# Designing a minibinder for a Bacillota NTPase

The target is an NTPase from Bacillota, or possibly one domain of it.

Target sequence: MKRRLLLTGPIGCGKSTLIVNALGGAVRDAGGFLTLRVIEDGRLAGFDLCSLDGKTRERFLSFGGAGTVRSERPFTETAPALLRQAQEKKFALMDEIGGFELLYPDFYEALTAFLFSGKPCVGVLKALPGAEELTRRVKLPPEYMDAARELRELLEDDPDTLLLETTGRYDANAEGALRHWVEEYAL

Starting binder sequence: MEEYRRRFNEEFGDDPELRELFRQNAASIRRSLARGASEEAIGELMDVFFLLAQDVKAEQLAAAA

The predicted pose of the binder on its target:
């Protein structure tokens, strides 16, 4: 099994729960981060960066009546620190990578340094159609899509990365690959 | 395990997709216990699962809008 296993595919898939259920108790040995939706008054209000122990939770994107607000610190300081700390862990879980955070050089450099450090990782890569929708929703510059395509090509070309398309939470092929990865790298 | 099921049902119990995710999580807990996982490790697994279950519910609500 390749040391990096990244799931990708349409939104609404529950890919993160597939990963955590495959990890089981080994999740305690993971570094990395989660990105979590925030709902307020029945509407998507934004996204938070969250450490796996739940003790760090920081809003990086907010949607409101005054417009969309992006916060830099979660991806210029917090996530890079979480990735550096992940070097001291058995493996990392990163869910999701490939959003507008790729525009921050500090994050992009920390991410690529981590990905090619030799540390095993499992996670979710934003699909390119999702990156296109994010670009329209948040009015991102063309440099974002350039970075998203570059990251995807880097991972597709890497002999130690398996990039696996998944259709949802009930994907038996993804579940099987995850169990194999966990047995080799997380246990 | 009864405590975890109770907590899940209080927050998510009416959603059939989230009930299936809980069933999968319960199976994951059993596999982890069979491998010798501590009660602390199981608690940490459950904490992460609840964050993700909340995120799945949020995703469903956002998609329905």
């Amino acid at each position: 099994m390749k040391r990096r296993l990244l799931l990708t595919g349409p939104i609404g898939c529950g890919k993160s729960t597939l990963i955590v259920n495959a990890l089981g108790g080994a999740v305690r040995d993971a570094g990395g981060f989660l990105t979590l939706r925030v709902i307020e008054d029945g509407r998507l209000a934004g996204f938070d960066l969250c450490s796996l122990d739940g003790k760090t939770r920081e809003r990086f994107l907010s949607f409101g009546g005054a417009g969309t607000v992006r916060s830099e610190r979660p991806f210029t300081e917090t996530a890079p620190a979480l990735l550096r700390q992940a070097q001291e862990k058995k493996f990392a879980l990163m869910d999701e990578i490939g959003g507008f955070e790729l525009l921050y050089p500090d994050f992009y450099e920390a991410l690529t340094a981590f990905l090619f450090s030799g540390k095993p990782c499992v996670g979710v890569l934003k699909a390119l159609p999702g990156a296109e929708e994010l670009t329209r929703r948040v009015k991102l510059p063309p440099e974002y899509m350039d970075a998203a395509r570059e990251l995807r090509e880097l991972l597709e070309d890497d002999p130690d990365t398996l990039l696996l398309e998944t259709t949802g939470r009930y994907d038996a092929n993804a579940e099987g690959a995850l169990r194999h990865w966990v047995e080799e790298y997380a246990l | 395990m009864e405590e975890y099921r109770r907590r899940f049902n209080e927050e998510f119990g009416d959603d059939p997709e989230l009930r299936e995710l809980f069933r999968q999580n319960a199976a994951s807990i059993r596999r982890s216990l069979a491998r010798g996982a501590s009660e602390e490790a199981i608690g940490e697994l459950m904490d992460v699962f609840f964050l993700l279950a909340q995120d799945v519910k949020a995703e469903q609500l956002a998609a329905a809008a």

All structures and binding outcomes here are computed predictions, not measurements.

## Design 1: L51V

Problem: Is the L51V variant predicted to bind more tightly than the parent, the best binder so far?

Solution: No, far less tightly. The binder's Leu51, in helix 3, rests against target Leu36, and valine keeps that contact. The contacts alone do not explain the drop, though the shorter side chain may fit less snugly.

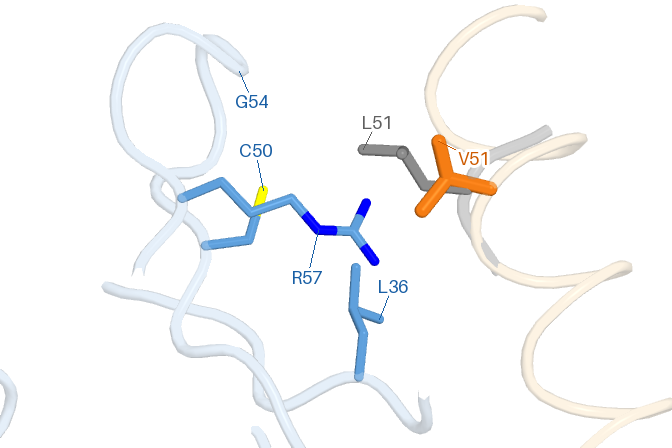
L51V near target Leu36, Cys50, Gly54 and Arg57, with the old side chain gray, the new one orange and target residues blue. Throughout, dashed lines are the polar contacts of just the one model drawn; a bond that most other predictions lack is treated as absent in the text.

## Design 2: E17V and R31F

Problem: E17V with R31F: keep or toss, going by predicted binding?

Solution: Toss; it worsens greatly. In binder helix 2, Glu17 only grazes target Arg169 and Tyr170, while Val17 settles against Arg169. Binder Arg31 hydrogen-bonds to the backbone of target Asn21, but Phe31 finds no lasting partner. Binder Glu59 also loses its salt bridge to Arg169. The missing polar contacts may matter, though neither substitution is tested alone.

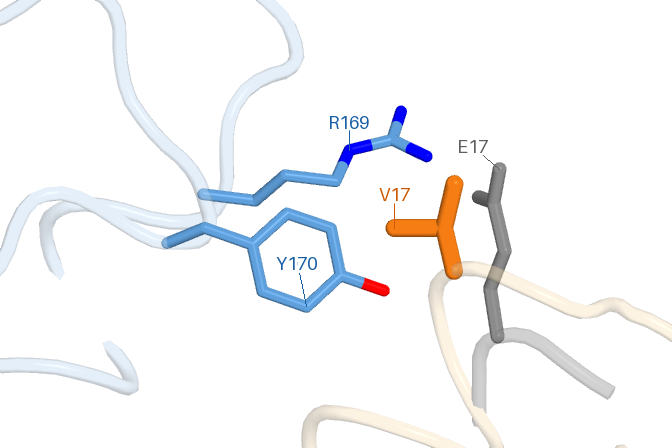
E17V beside target Arg169 and Tyr170.

## Design 3: L52H

Problem: Would L52H be a step backward for this binder?

Solution: Yes, predicted binding worsens sharply. Binder Leu52, in helix 3, nestles among target Ser16, Thr17, Val20 and Leu34. With histidine, the complex cannot be modelled reliably. A rigid, polar ring probably suits this partly hydrophobic patch poorly.

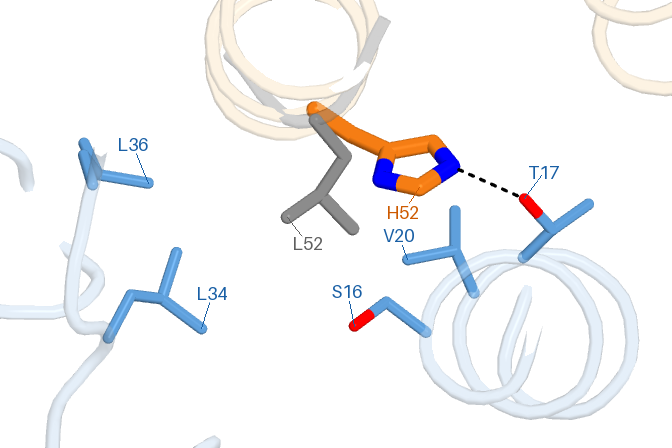
L52H among target Ser16, Thr17, Val20, Leu34 and Leu36.

## Design 4: E40Y

Problem: Relative to the parent, would E40Y be expected to raise or lower binding?

Solution: Lower it, most likely by a lot. Glu40, in binder helix 3, lies against target Arg28 and forms a salt bridge with it. The tyrosine variant has no dependable placement on the target, perhaps because a neutral ring cannot replace that charge pairing.

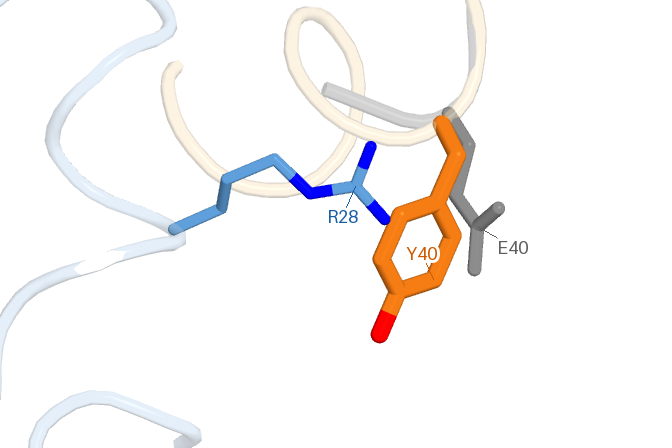
E40Y near target Arg28, with the variant overlaid on the parent's pose.

## Design 5: E20K and L52M

Problem: Is the variant with E20K and L52M predicted to bind more tightly than the parent?

Solution: No, much less tightly. Binder Glu20, in helix 2, touches target Tyr170, and binder Leu52 occupies the patch around target Val20. After both substitutions, the binding mode is uncertain. The charge reversal, methionine's longer and more flexible chain, or both could be responsible.

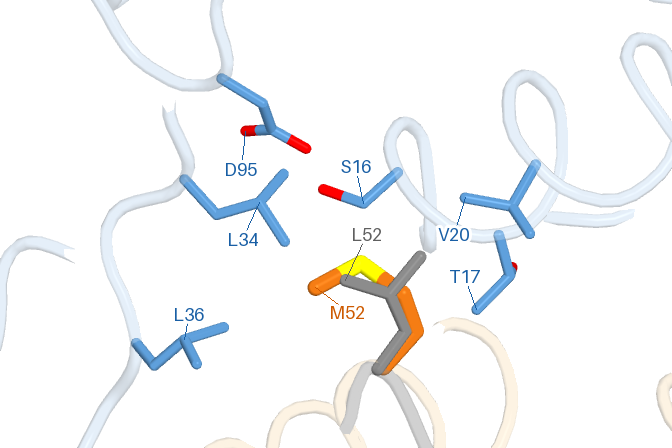
L52M among target Ser16, Thr17, Val20, Leu34, Leu36 and Asp95.

## Design 6: R35E and A41Q

Problem: R35E with A41Q: keep or toss?

Solution: Keep; predicted binding improves, and this design becomes the parent. In binder helix 2, Arg35 leans on target Leu187, whereas Glu35 forms a salt bridge with target Arg179. In helix 3, Gln41 retains alanine's contact with target Arg28 and adds a hydrogen bond to the backbone of target Gly25.

Binder Arg31 gains a hydrogen bond to the target's Ala22 backbone, while binder Ser38 loses one to Arg28 and binder Glu59 loses its bridge to target Arg169. The new charge pair plausibly helps, but this design cannot divide the credit.

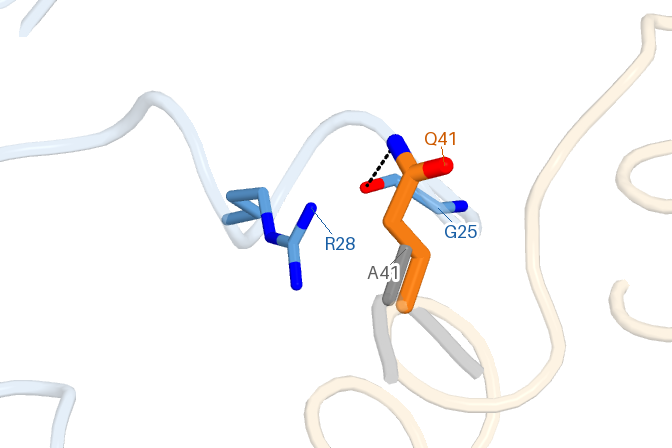
A41Q beside target Gly25 and Arg28.

## Design 7: L52F and A58E

Problem: Would L52F with A58E be a step backward?

Solution: Yes, a large one for predicted binding. In helix 3, binder Leu52 sits against the target's Val20 patch, and binder Ala58 meets target Arg37 and Ile39. Both substitutions add bulk, and no convincing complex emerges. Crowding at either site is possible.

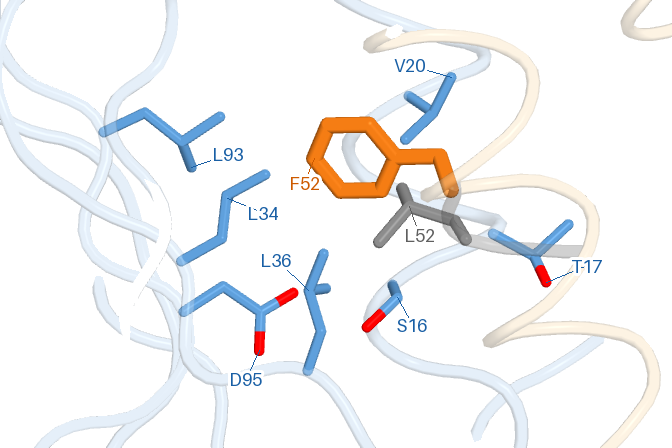
L52F among target Ser16, Thr17, Val20, Leu34, Leu36, Leu93 and Asp95.

## Design 8: S28R

Problem: Would S28R be expected to raise or lower binding relative to the parent?

Solution: Lower it, most likely by a wide margin. Ser28, in binder helix 2, tucks against target Asn21 and hydrogen-bonds to its backbone. With arginine, the binder's position becomes uncertain. So close an approach probably leaves little room for a long, charged side chain.

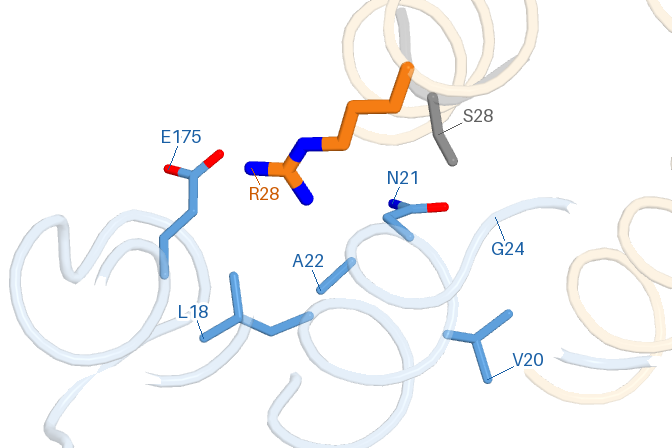
S28R overlaid on the parent's pose, near target Val20, Asn21, Ala22 and Gly24.

## Design 9: L52R

Problem: Is the L52R variant predicted to bind more tightly than the parent?

Solution: No, far less tightly. Arginine replaces the binder leucine that touches target Ser16, Thr17, Val20 and Leu34, and no trustworthy arrangement results. Burying a charge beside valine and leucine is likely to be costly.

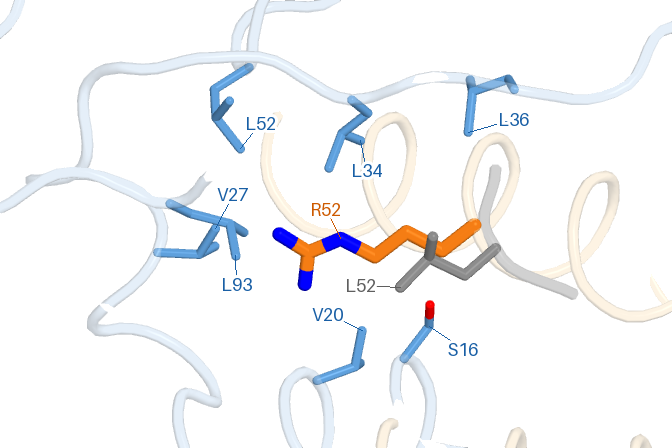
L52R among target Ser16, Val20, Val27, Leu34 and Leu36.

## Design 10: L52H

Problem: L52H, now alongside Glu35 and Gln41: keep or toss?

Solution: Toss; predicted binding again falls steeply. Where binder Leu52 fits against the target's Val20 patch, histidine once more leaves the complex ill-defined. Every replacement tried here, alone or paired, suggests a preference for leucine's shape as well as its hydrophobicity.

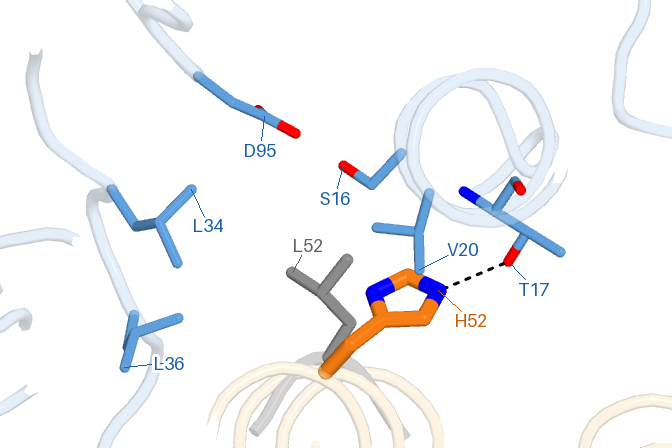
L52H among target Ser16, Thr17, Val20, Leu34, Leu36 and Asp95.

## Design 11: L51F

Problem: Would L51F be a step backward for this binder?

Solution: Yes, binding is predicted to worsen greatly. Binder Leu51 contacts target Leu36, but the phenylalanine variant cannot be placed with confidence. Since the smaller valine also fares badly, this site seems to need a particular size and shape.

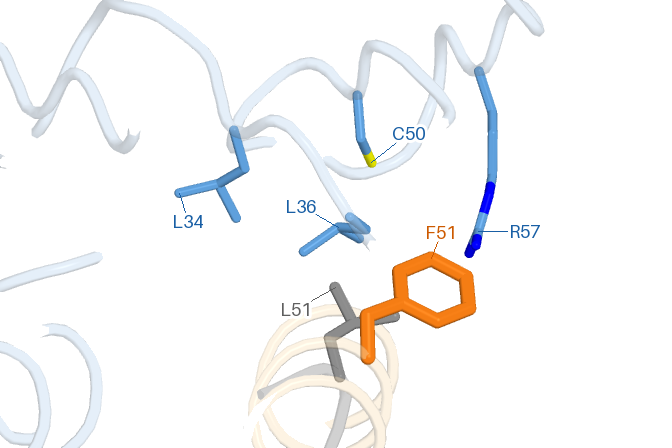
L51F near target Leu34, Leu36, Cys50 and Arg57.

## Design 12: Q41A

Problem: Relative to the parent, would Q41A be expected to raise or lower binding?

Solution: Raise it, most likely, so this design becomes the parent. Binder Gln41 hydrogen-bonds to the target's Gly25 backbone and touches target Arg28. Alanine gives up the bond but fits against both residues, perhaps letting helix 3 seat more comfortably. Binder Ala62 gains contact with target Leu44, while binder Glu40 loses its packing against Arg28.

This reversion leaves R35E as the only change from the start, so the earlier predicted gain can be credited to it.

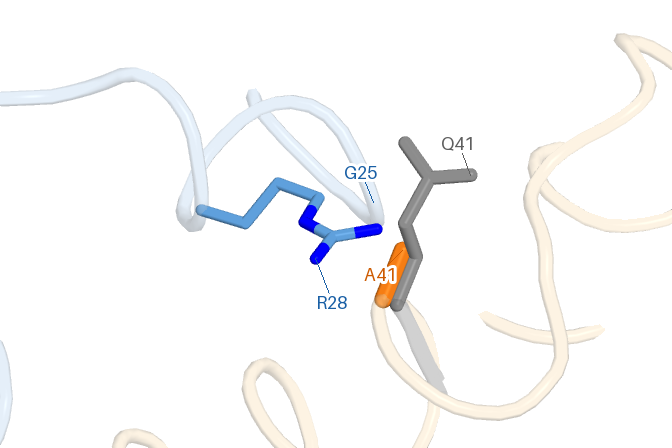
Q41A beside target Gly25 and Arg28.

## Design 13: E35T and E59W

Problem: Is the variant with E35T and E59W predicted to bind more tightly than the parent?

Solution: No, much less tightly. Binder Glu35 pairs with target Arg179. Binder Glu59, late in helix 3, hydrogen-bonds to the target's Gly12 backbone and forms salt bridges with target Arg37 and, in some models, Arg169. The variant has no reliable binding mode. Losing either acid, or adding tryptophan's bulk, could explain this.

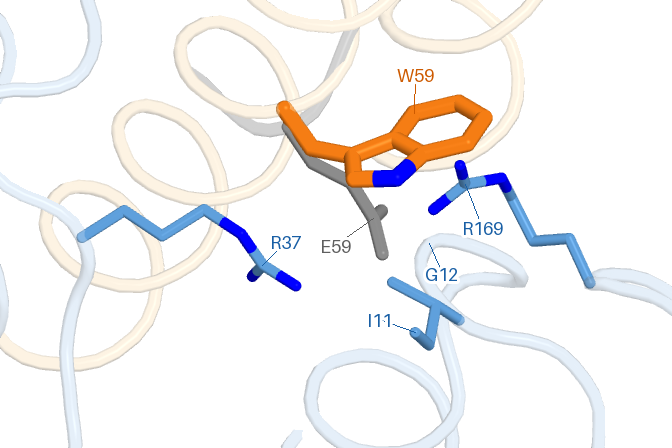
E59W near target Ile11, Gly12, Arg37 and Arg169.

## Design 14: D47R

Problem: D47R: keep or toss?

Solution: Keep; predicted binding improves, making this the parent. Asp47, in binder helix 3, has no consistent partner. Arginine reaches a target loop, where it hydrogen-bonds to the Leu52 backbone and lies against Asp53. Its length and positive charge probably suit this acidic spot better. Elsewhere, binder Phe49 meets target Asn21, and binder Glu40 regains its packing against target Arg28 as binder Glu44 loses its salt bridge there.

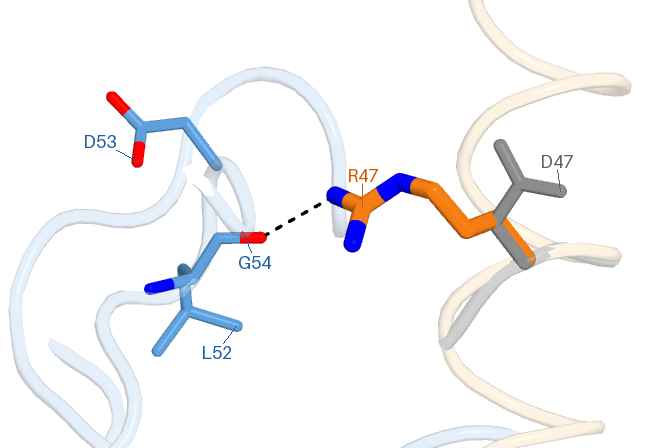
D47R beside target Leu52, Asp53 and Gly54.

## Design 15: L21Q

Problem: Would L21Q be a step backward for this binder?

Solution: No, in the prediction it is more like standing still, and the parent stays. Leu21, in binder helix 2, touches target Thr17 and Arg169. Glutamine drops the Arg169 contact but adds a hydrogen bond to Thr17. Binder Phe49 gains contact with target Val20, while binder Asn25 loses its hydrogen bond to target Asn21, and binder Leu45 and Val48 lose some hydrophobic packing. These changes apparently balance.

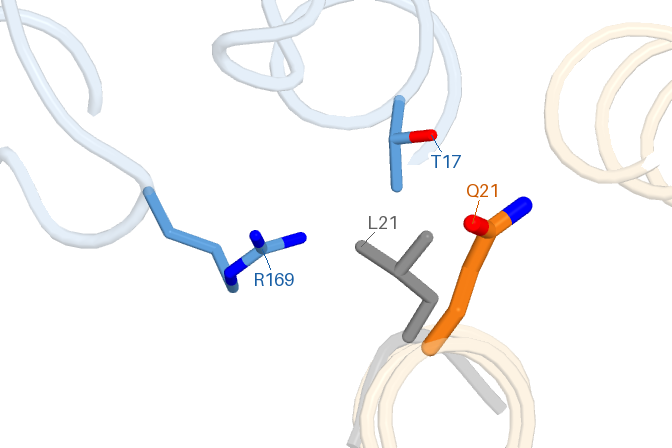
L21Q beside target Thr17 and Arg169.

## Design 16: L21Y and E44I

Problem: Would L21Y with E44I be expected to raise or lower binding?

Solution: Lower it, most likely by a lot. Binder Tyr21 keeps leucine's contacts with target Thr17 and Arg169, and Ile44, in helix 3, still touches target Arg28 as glutamate does. Binder Glu20 even gains a hydrogen bond to target Tyr170. The losses elsewhere match those tolerated with L21Q, so the contacts do not explain the drop or single out either substitution.

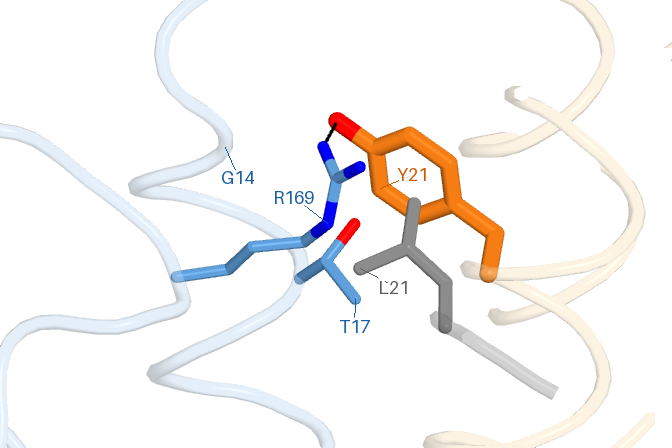
L21Y near target Gly14, Thr17 and Arg169.

## Design 17: L45I

Problem: Is the L45I variant predicted to bind more tightly than the parent?

Solution: No, far less tightly. Leu45, in binder helix 3, rests on target Val20 and Gly24. Isoleucine leaves Val20 and touches Gly24, Gly25 and Val27. In helix 2, binder Asn25 loses its hydrogen bond to target Asn21, and binder Arg31 loses its contacts with target Ala22 and Arg179. Branching closer to the backbone may alter how both helices sit.

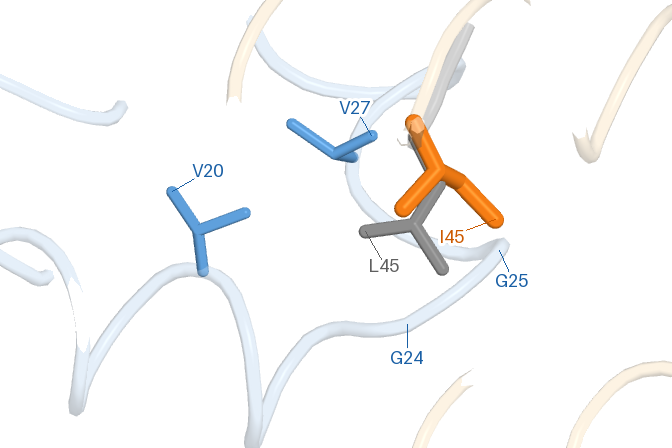
L45I among target Val20, Gly24, Gly25 and Val27.

## The final binder

Design 14 is the best overall, carrying R35E and D47R. It is predicted to bind far better than the starting binder, and its interface is modelled with confidence.

Final binder sequence: MEEYRRRFNEEFGDDPELRELFRQNAASIRRSLAEGASEEAIGELMRVFFLLAQDVKAEQLAAAA

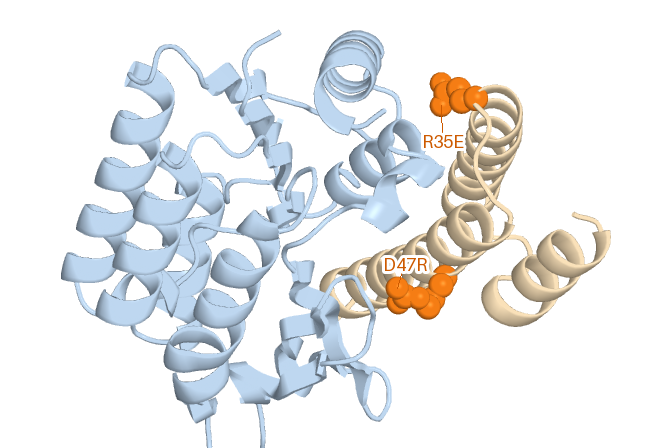
The whole final complex, with the target pale blue, the binder pale orange and side chains that differ from the start as orange spheres.

## What this target wants from a binder

The predictions favor leucines at binder positions 45, 51 and 52, facing the target surface around Val20 and Leu36. Shape appears to matter: even isoleucine at 45 or valine at 51 is predicted to cost a great deal. Small side chains are favored where the helices approach closely, with serine at 28 against target Asn21 and alanine at 41 against target Gly25 and Arg28.

Around this core, the predictions favor complementary charges: binder Glu35 opposite target Arg179, binder Glu40 opposite target Arg28, and binder Arg47 reaching the target's Asp53 loop. Binder Asp55 and Glu59 pair with target Arg37 in the model, though neither is tested alone. Binder position 21 accepts leucine or glutamine.

The predictions argue against bulky side chains at binder positions 28 and 51, polar or charged ones at 52, and an aromatic ring in place of Glu40. An extra hydrogen bond, as Gln41 shows, need not improve predicted binding.